# Reading mutations in an antibody against a plasmid stabilization protein

The surface this antibody Fv covers is a mostly helical face of a bacterial plasmid stabilization protein, together with a neighboring strand and a short loop. All structures and binding effects described here are computational predictions, not measurements.

Target sequence: MAQVRITDWCKSQKIPRLPTAMLPGFLKKLELLASDPFYGKPLRRDLARYRSVRLGRYRIVYRYQAETDTVWIVTVGIRKAGSRQDVYRELGRLLGGS

Starting binder: VH: QVQLVQSGAEVKKPGSSVKVSCKASGGSISNLVISWVRQAPGQGLEWMGWIDPSRGETNYAQKFQGRVIITADESSNTAYMELNSLKSEDTAVYYCAKEFQDDEYYPYDYYFNAFDIWGQGTMVTVSS VL: DIVLTQTPLSLPVSLGDQASISCRSSQSSSIIQELVYNHWYLQKPGQSPKLLIYKVSNRFSGVPDRFSGSGSGTDFTLKISRVEAEDLGVYFCSQTLLRLSTTFGAGTKLELK

The predicted pose of the binder on its target:
């Protein structure tokens, strides 16, 4: 079983914004990622080092660090293509500074 | 500073309901997360649930799901806890408490659910 | 469900003694441990509980520095370096898993010998 760690950004800025009804499912998905770090689909382009897993309308974005057998939960957010609130667009902005 | 003042003691019969009020002062209840915690005589503390008016959300401990209703009335600045189908084991002091929000840790750890301000408690006695 | 085991349940002391109270979580999951915060409260007779320590080791405003909290994983400790009369009462540990649940230990009564 891989270790699961969660970034401070995700804990302070993203998990608090999840609807409370989604939190049990969020925890179950983290358990799934601990047992299978490659379960999520790989992302592309500037996000190519990340994978994501679906949680209803939300996506859990993570990275697997093989040298420490650690799943890093980077963010969680709504999937809404074309929106500034879209989880992948937000992550792209944070990583690229634009 | 926020203060929480609760309604007075109540004596109830089994099968009835009780509704305890928790009036906030020194701040708007719409900016607070209010939990309800009870303590049976000589016993420990038991969390029942919370309300977050700013999110329009409530959450209940599984033990009380279906029997407890937590509400807030922003115009009276008051939270309420209603417990239905009362039994003798529901005899307890009922507290409201607000979630502490430490600006030193903001924006990290925004919700850590420690309770910094407590009401004075409301004794509810359920006996036939 | 998280179960918190406090030890001891009763702690007789003399004024000036050092006191130590343990809180152990039944939950060993690394995921749950990543998302749980441990807190400590004091309840004096006839009063509401008062927050002492939040998020393992942070003293709440106005709490004397003779109180300290520590721990990680499943094991947490509250220490009082020199017990004073005002410290007598029941100490509760508490853990909160996100917004989903809050659990309290059964309490430790700090009382004079």
């Amino acid at each position: 079983m891989a270790q699961v760690r969660i970034t401070d950004w995700c804990k302070s800025q993203k998990i608090p914004r999840l609807p409370t009804a989604m939190l049990p499912g969020f925890l179950k998905k983290l358990e799934l990622l601990a047992s299978d770090p490659f379960y999520g689909k790989p992302l592309r382009r500037d996000l190519a080092r990340y994978r994501s897993v679906r949680l209803g309308r939300y996506r859990i974005v993570y990275r697997y660090q093989a040298e420490t057998d650690t799943v890093w939960i980077v963010t969680v957010g709504i999937r809404k293509a074309g929106s500034r609130q879209d989880v992948y667009r937000e992550l792209g902005r944070l990583l690229g500074g634009s | 500073q926020v203060q929480l003042v609760q309604s007075g003691a109540e004596v109830k019969k089994p099968g009835s309901s009780v509704k305890v009020s928790c009036k906030a002062s020194g701040g708007s209840i719409s900016n607070l997360v209010i939990s309800w915690v009870r303590q049976a005589p000589g016993q420990g503390l038991e969390w029942m649930g919370w309300i977050d008016p700013s999110r329009g959300e409530t959450n209940y401990a599984q033990k009380f799901q279906g029997r407890v209703i937590i509400t807030a009335d922003e115009s009276s600045n008051t939270a309420y806890m209603e417990l239905n189908s009362l039994k003798s084991e529901d005899t307890a002091v009922y507290y409201c408490a607000k979630e502490f929000q430490d600006d030193e840790y903001y924006p990290y750890d925004y919700y850590f659910n420690a309770f910094d301000i407590w009401g004075q408690g409301t004794m509810v006695t359920v006996s036939s | 469900d998280i179960v918190l085991t406090q030890t001891p349940l009763s702690l007789p002391v003399s004024l000036g003694d050092q006191a130590s109270i343990s809180c152990r979580s039944s939950q060993s999951s690394s995921i749950i441990q990543e998302l749980v915060y441990n807190h400590w409260y004091l309840q004096k007779p006839g009063q509401s509980p008062k927050l002492l320590i939040y998020k393992v080791s942070n003293r709440f405003s106005g709490v004397p520095d003779r109180f300290s909290g520590s721990g990680s994983g499943t094991d947490f400790t509250l220490k009082i370096s020199r017990v004073e009369a005002e410290d007598l009462g029941v100490y509760f540990c508490s853990q909160t898993l996100l917004r989903l649940s809050t659990t309290f230990g059964a309490g430790t009564k700090l009382e004079l010998k």

Binder residues carry the prefix HC (heavy chain) or LC (light chain), and unprefixed residues belong to the target. Numbering is sequential along each chain. Each variant is built on and compared with the current lead, initially the starting binder.

## HC Y105G

Q: What happens when this CDR-H3 tyrosine becomes glycine?

A: Predicted binding is about the same, and the current lead stays. Neither residue touches the target steadily, so the ring appears dispensable here. LC Glu34 loses its hydrogen bond to the Ile6 backbone without evident cost.

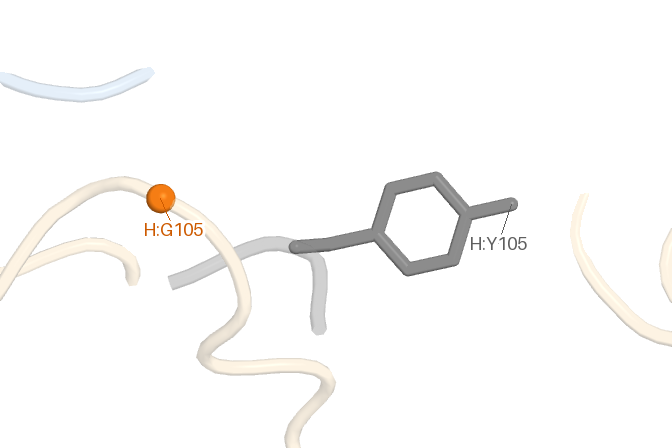
HC Y105G with the old binder laid onto the new pose and no target residue near enough to draw; close-ups show old side chains in gray, new ones in orange and target residues in blue. Only one of the repeated predictions is pictured each time, with dashes for its possible hydrogen bonds; a bond that most other predictions lack is treated as absent in the text.

## HC D52S/LC L98Y

Q: How does a serine in CDR-H2 combine with a tyrosine in CDR-L3?

A: The pair brings a predicted gain and becomes the current lead. HC position 52 has no steady contact before or after. LC Tyr98 retains the leucine's packing on Leu23 and also reaches Ile15, while HC Glu57 adds packing on Thr20 and LC Ile31 on Ala34. The larger ring plausibly covers more nonpolar surface, but neither mutation is tested alone.

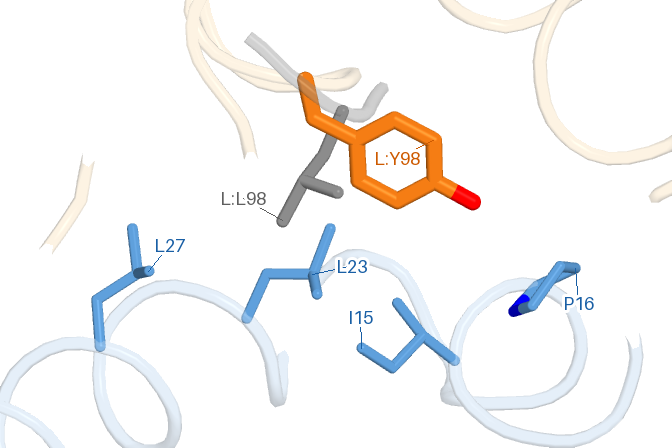
LC L98Y beside target Ile15, Pro16, Leu23 and Leu27.

## LC R99L

Q: What follows from replacing this CDR-L3 arginine with leucine?

A: A predicted loss follows. LC Arg99 hydrogen-bonds to Thr20 and the backbone of Pro16 and Leu18, and lies against Leu23. Leucine preserves only the packing, having no side-chain donors to offer backbone carbonyls. A new bond from HC Arg55 to Thr20 apparently cannot compensate.

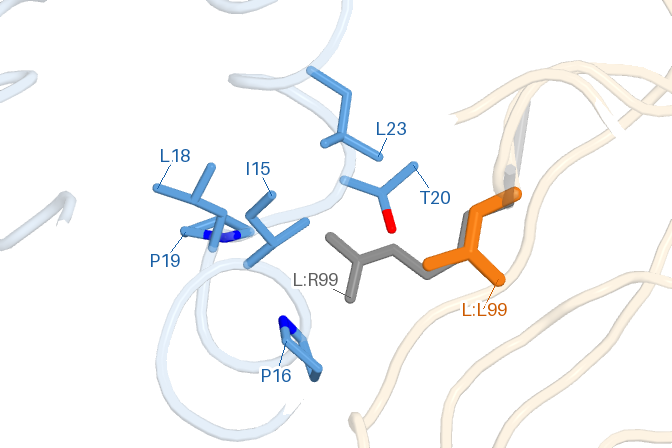
LC R99L near target Pro16, Leu18, Thr20 and Leu23.

## HC E57N

Q: How does asparagine compare with glutamate in CDR-H2?

A: It causes a large predicted loss. HC Glu57 packs against Thr20 and hydrogen-bonds to both its side chain and backbone, whereas asparagine only grazes it. The shorter, neutral side chain probably lacks the reach and accepting strength of the carboxylate. LC Ile31 also leaves Ala34.

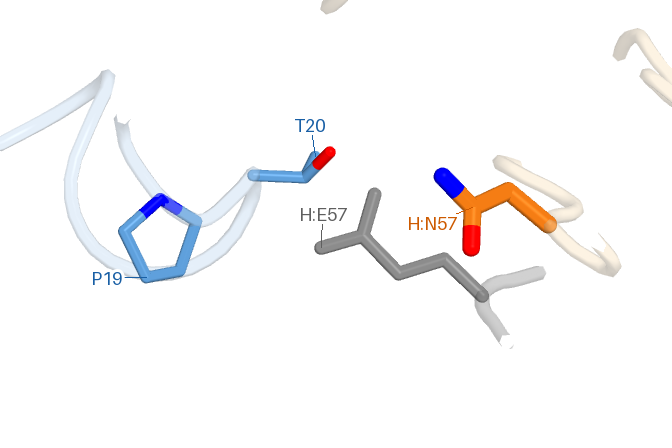
HC E57N beside target Pro19 and Thr20.

## LC R99N

Q: What does a small amide do in place of the CDR-L3 arginine?

A: The predicted loss is large. LC Asn99 packs and hydrogen-bonds at Thr20, but gives up Leu23 and the backbone bonds to Pro16 and Leu18. LC Tyr98 gains contacts with Lys11 and Pro16, while packing on Thr20, Ser12 and Ala34 disappears elsewhere. Polarity alone seems insufficient without arginine's reach.

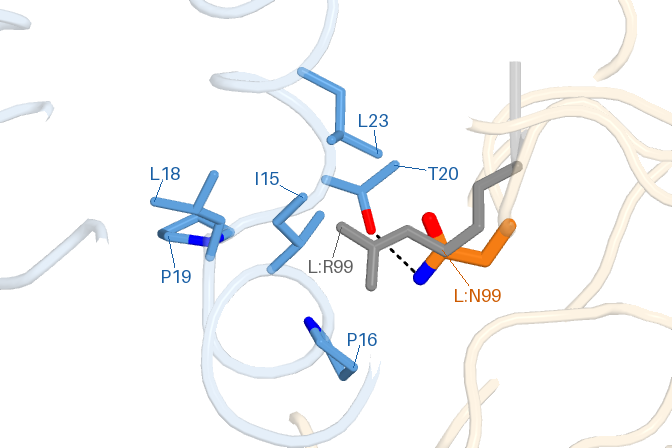
LC R99N with target Pro16, Leu18, Thr20 and Leu23.

## LC L35V

Q: What is the effect of shortening this CDR-L1 leucine?

A: Predicted binding barely moves, and the current lead is kept. LC Val35 rests on Leu27 where leucine rested on Ile6, exchanging one nonpolar partner for another. LC Ile31 leaves Ala34, LC Leu97 leaves Leu27 and LC Arg99 drops its Thr20 bond, suggesting some slack in these contacts.

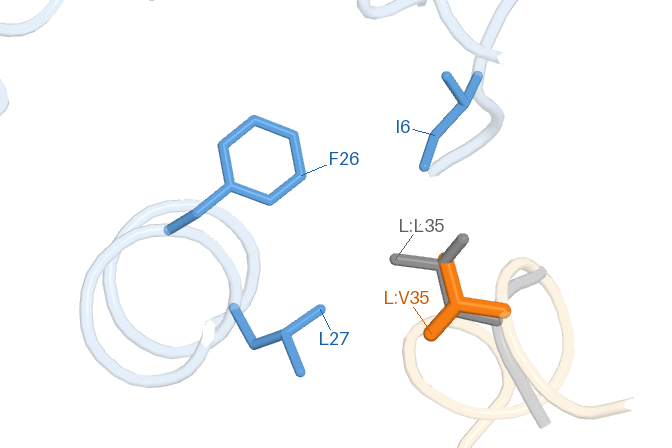
LC L35V among target Ile6, Phe26 and Leu27.

## LC I31F/Y98F

Q: How do phenylalanines in CDR-L1 and CDR-L3 fare together?

A: They produce a large predicted loss. LC Phe31 touches Val4, Leu30, Glu31 and Ala34, as isoleucine does, and LC Phe98 keeps Ile15 and Leu23. HC Tyr111 gains contact with Lys11, and LC Arg99 loses its Thr20 bond. These modest shifts do not explain the result, and either mutation could be responsible.

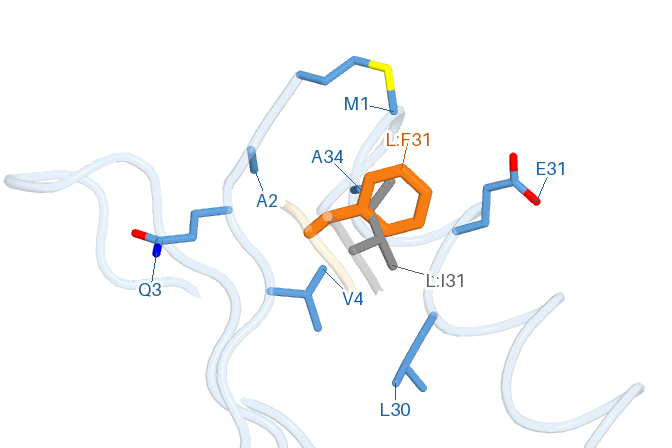
LC I31F near target Val4, Leu30, Glu31 and Ala34.

## LC Y98A/L100E

Q: What if CDR-L3 takes an alanine and a glutamate?

A: The outcome is a large predicted loss, with no reliable pose from which to read new contacts. In the current lead, LC Tyr98 covers Ile15 and Leu23, and LC Leu100 covers Leu23 and Pro24. Removing a ring and putting a charge beside this nonpolar patch could each do harm.

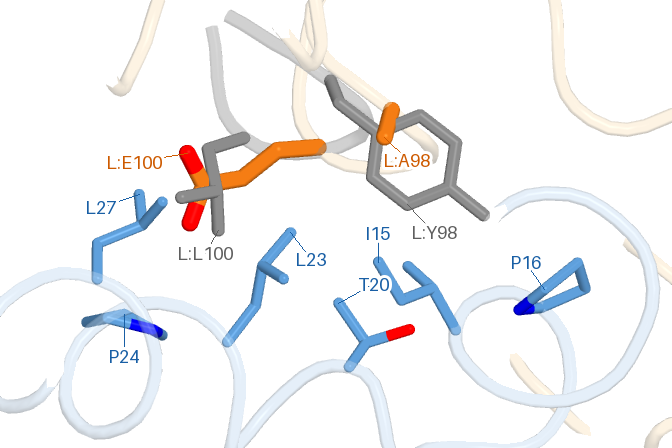
LC Y98A/L100E with target Ile15, Leu23, Pro24 and Leu27.

## HC E99D/LC V36L

Q: What comes of conservative mutations in CDR-H3 and CDR-L1?

A: A predicted gain makes this variant the current lead. Neither position contacts the target steadily, before or after. HC Tyr105 now packs on Ser12, and HC Tyr108 moves from Ser12 to pack and hydrogen-bond with Arg17, while HC Glu57 loses its Thr20 packing. An indirect effect on loop shape is plausible, though it cannot be assigned to either mutation.

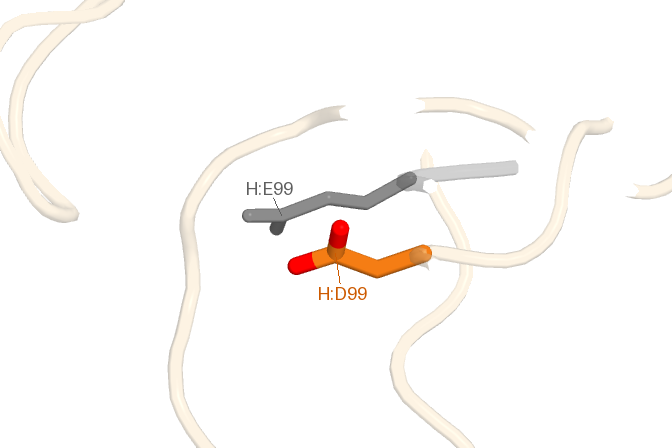
HC E99D, with no target residue near enough to draw.

## HC Y110G/LC Y98F

Q: How does a CDR-H3 glycine pair with a CDR-L3 phenylalanine?

A: The variant shows a predicted loss. HC Tyr110 packs on Ser12 and Pro16 and bonds to the Ser12 backbone, none of which glycine sustains. LC Phe98 keeps Ile15 and Leu23 and adds Pro16, while LC Arg99 switches a backbone bond from Ile15 to Pro16. The missing HC ring is a likely cause, but the missing LC hydroxyl may matter too.

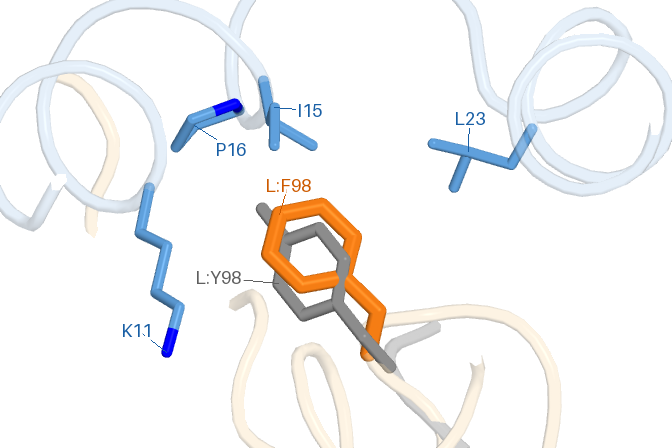
LC Y98F beside target Lys11, Ile15, Pro16 and Leu23.

## LC L35F

Q: What does an aromatic ring do at this CDR-L1 position?

A: There is no clear predicted change, so the current lead stands. LC Phe35 adds Ile15 to the leucine's partners, Ile6 and Leu27, and LC Arg99 gains a Pro16 backbone bond. However, HC Tyr105 leaves Ser12 and HC Tyr108 leaves Arg17, so the changes may cancel.

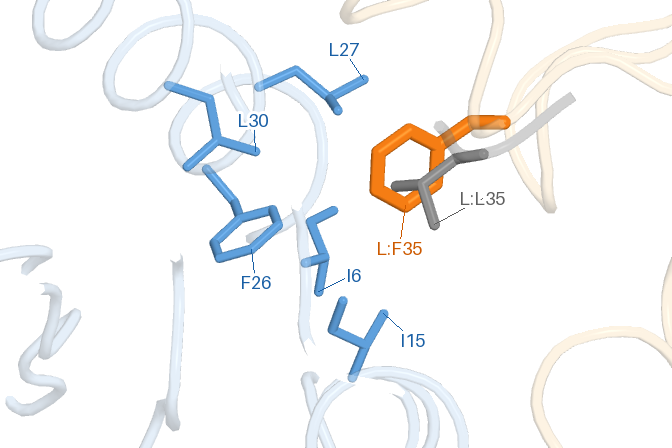
LC L35F among target Ile6, Ile15, Phe26 and Leu27.

## HC D102E/LC Y98L

Q: What results from lengthening a CDR-H3 acid while restoring the CDR-L3 leucine?

A: The result is a predicted loss. HC position 102 stays out of steady contact, and LC Leu98 still touches Ile15 and Leu23. HC Glu57 regains Thr20 packing, but HC Tyr105 leaves Ser12, HC Tyr108 loses its Arg17 bond and LC Glu34 stops packing on Ile6. Tyrosine may support the interface better, although the accompanying mutation clouds that inference.

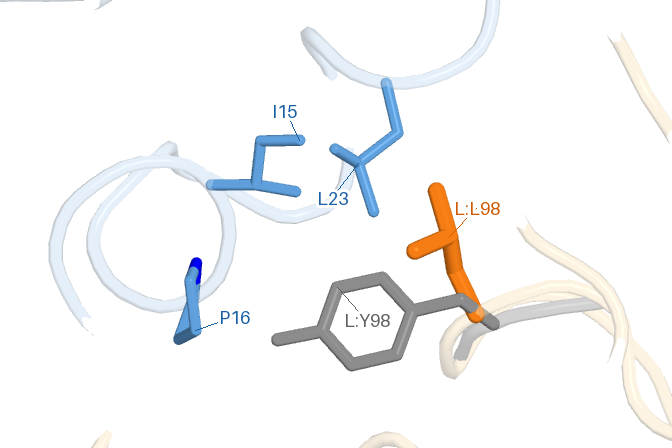
LC Y98L near target Ile15, Pro16 and Leu23.

## LC L100M

Q: How does methionine compare with leucine in CDR-L3?

A: The two are about level in predicted binding, and leucine stays. LC Met100 keeps Leu23 and Pro24 and extends to Leu27. This patch appears to accept either nonpolar side chain without rewarding the extra reach.

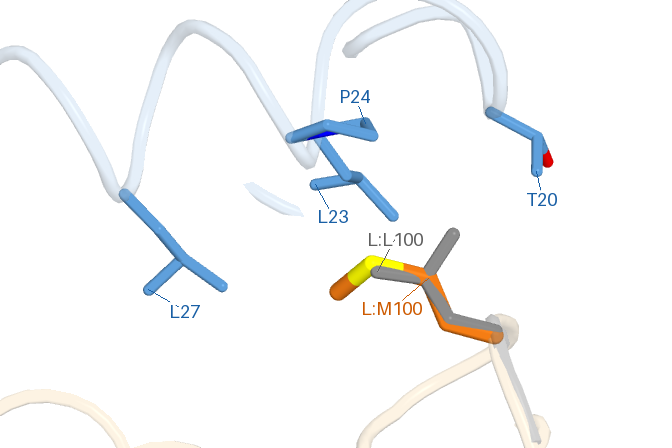
LC L100M beside target Leu23, Pro24 and Leu27.

## LC E34L

Q: What happens when this CDR-L1 glutamate becomes leucine?

A: The mutation yields a predicted gain and is carried into the current lead. LC Glu34 forms salt bridges with Arg5 and Lys11, packs on both and on Ile6, and bonds to the Ile6 backbone. Leucine instead packs on Val4 and Ile6, retaining the bond from its own backbone to Lys11. Exposed salt bridges often contribute little because water competes for the charges, so covering nonpolar surface may be worth more here.

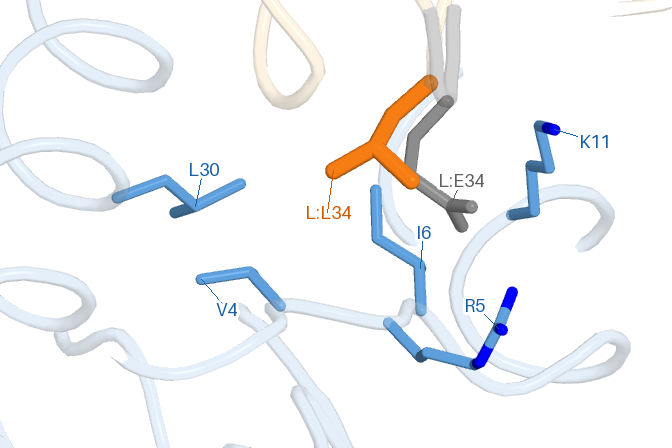
LC E34L with target Val4, Arg5, Ile6 and Lys11.

## LC R99S

Q: How does serine perform at the CDR-L3 arginine's position?

A: Serine gives a predicted loss. In the current lead, LC Arg99 bonds to the backbone of Ile15 and Leu18 and packs on Thr20 and Leu23, whereas serine engages only Thr20. LC Leu35 gains Ile15 and Phe26, LC Tyr98 trades Leu23 for a Lys11 backbone bond, and HC Tyr108 leaves Pro16. Arginine's lost backbone bonds again offer a likely explanation.

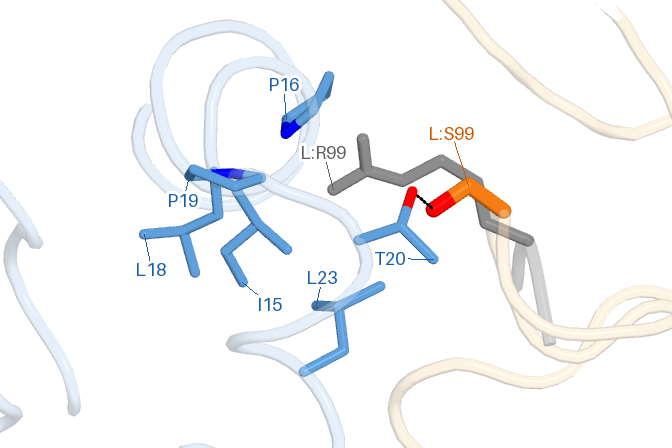
LC R99S near target Ile15, Leu18, Thr20 and Leu23.

## HC Y105L/LC R99W

Q: What do a CDR-H3 leucine and a CDR-L3 tryptophan do together?

A: They bring a large predicted loss. HC Leu105 lacks the tyrosine's contact with Ser12. LC Trp99 packs on Pro16 and Thr20 and bonds to Thr20, but abandons Leu23 and the backbone of Ile15 and Leu18. Nearby light-chain contacts also rearrange. This fits the other arginine replacements, though the HC mutation may contribute.

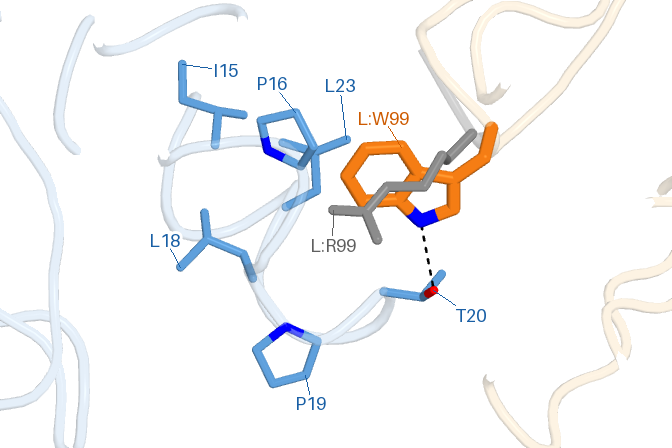
LC R99W with target Pro16, Leu18, Thr20 and Leu23.

## HC E57Y/LC I32L

Q: How does the binder respond to tyrosine in CDR-H2 and leucine in CDR-L1?

A: Predicted binding suffers a large loss. HC Tyr57 makes none of the glutamate's bonds to Thr20, and HC Arg55 loses its backbone bonds to Pro16 and Leu18. LC Leu32 only brushes Leu27, which isoleucine packs against. The disrupted CDR-H2 bonding echoes HC E57N, but the two mutations' shares are unknown.

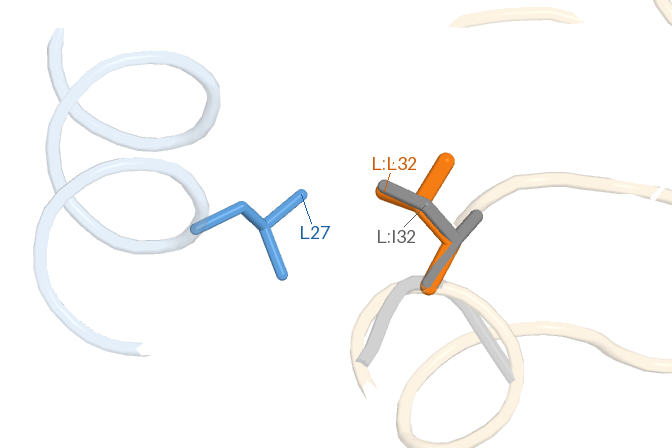
LC I32L beside target Leu27.

## LC L35E/Y37D

Q: What is the effect of two acidic residues in CDR-L1?

A: A large predicted loss results. LC Glu35 gives up Leu27, packs on Ile6 and Lys11, and forms a salt bridge with Lys11. LC Asp37 loses the tyrosine's faint Lys11 contact. Meanwhile LC Leu34 loses its Val4 and Ile6 packing and its Lys11 bond. The added charges may unsettle a loop that sits on largely nonpolar surface.

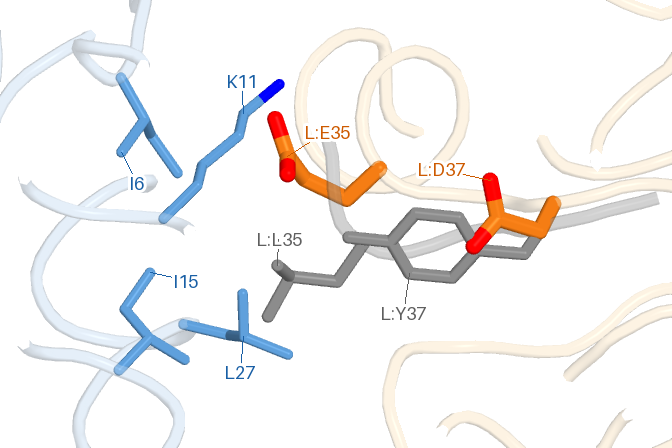
LC L35E/Y37D near target Ile6, Lys11, Ile15 and Leu27.

## The final lead

The best design carries HC D52S/E99D and LC E34L/V36L/L98Y. It shows a large predicted gain over the start, with a confidently modelled interface.

Final binder: VH: QVQLVQSGAEVKKPGSSVKVSCKASGGSISNLVISWVRQAPGQGLEWMGWISPSRGETNYAQKFQGRVIITADESSNTAYMELNSLKSEDTAVYYCAKDFQDDEYYPYDYYFNAFDIWGQGTMVTVSS VL: DIVLTQTPLSLPVSLGDQASISCRSSQSSSIIQLLLYNHWYLQKPGQSPKLLIYKVSNRFSGVPDRFSGSGSGTDFTLKISRVEAEDLGVYFCSQTLYRLSTTFGAGTKLELK

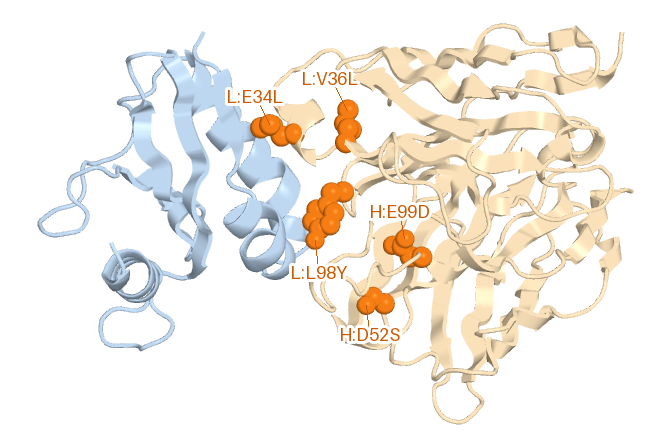
The final complex, with the target in pale blue, the binder in pale orange and side chains that differ from the start as orange spheres.

## What this target wants

The predictions favor long polar side chains around the target's Ile15 to Thr20 stretch. LC Arg99 reaches the backbone there, and every variant replacing it loses ground, even those that bond to Thr20. HC Glu57 holds Thr20 through both side chain and backbone, with HC Arg55 bonding to Pro16 and Leu18 alongside.

Elsewhere, they favor nonpolar cover: leucine at LC 34 for Val4 and Ile6, isoleucines at LC 31 and 32 for Leu30 and Leu27, and leucine or methionine at LC 100 for Leu23 and Pro24. LC 35 tolerates valine, leucine or phenylalanine. Tyrosine looks preferable at LC 98, over Ile15 and Leu23, although it is never changed alone. CDR-H3 tyrosines cover Ser12 and Pro16.

The predictions argue against replacing LC Arg99 or HC Glu57, and, on the evidence of paired mutations, against stripping the rings from LC 98 and HC 110 or placing acids beside the nonpolar patches. An added contact or salt bridge does not by itself bring a predicted gain.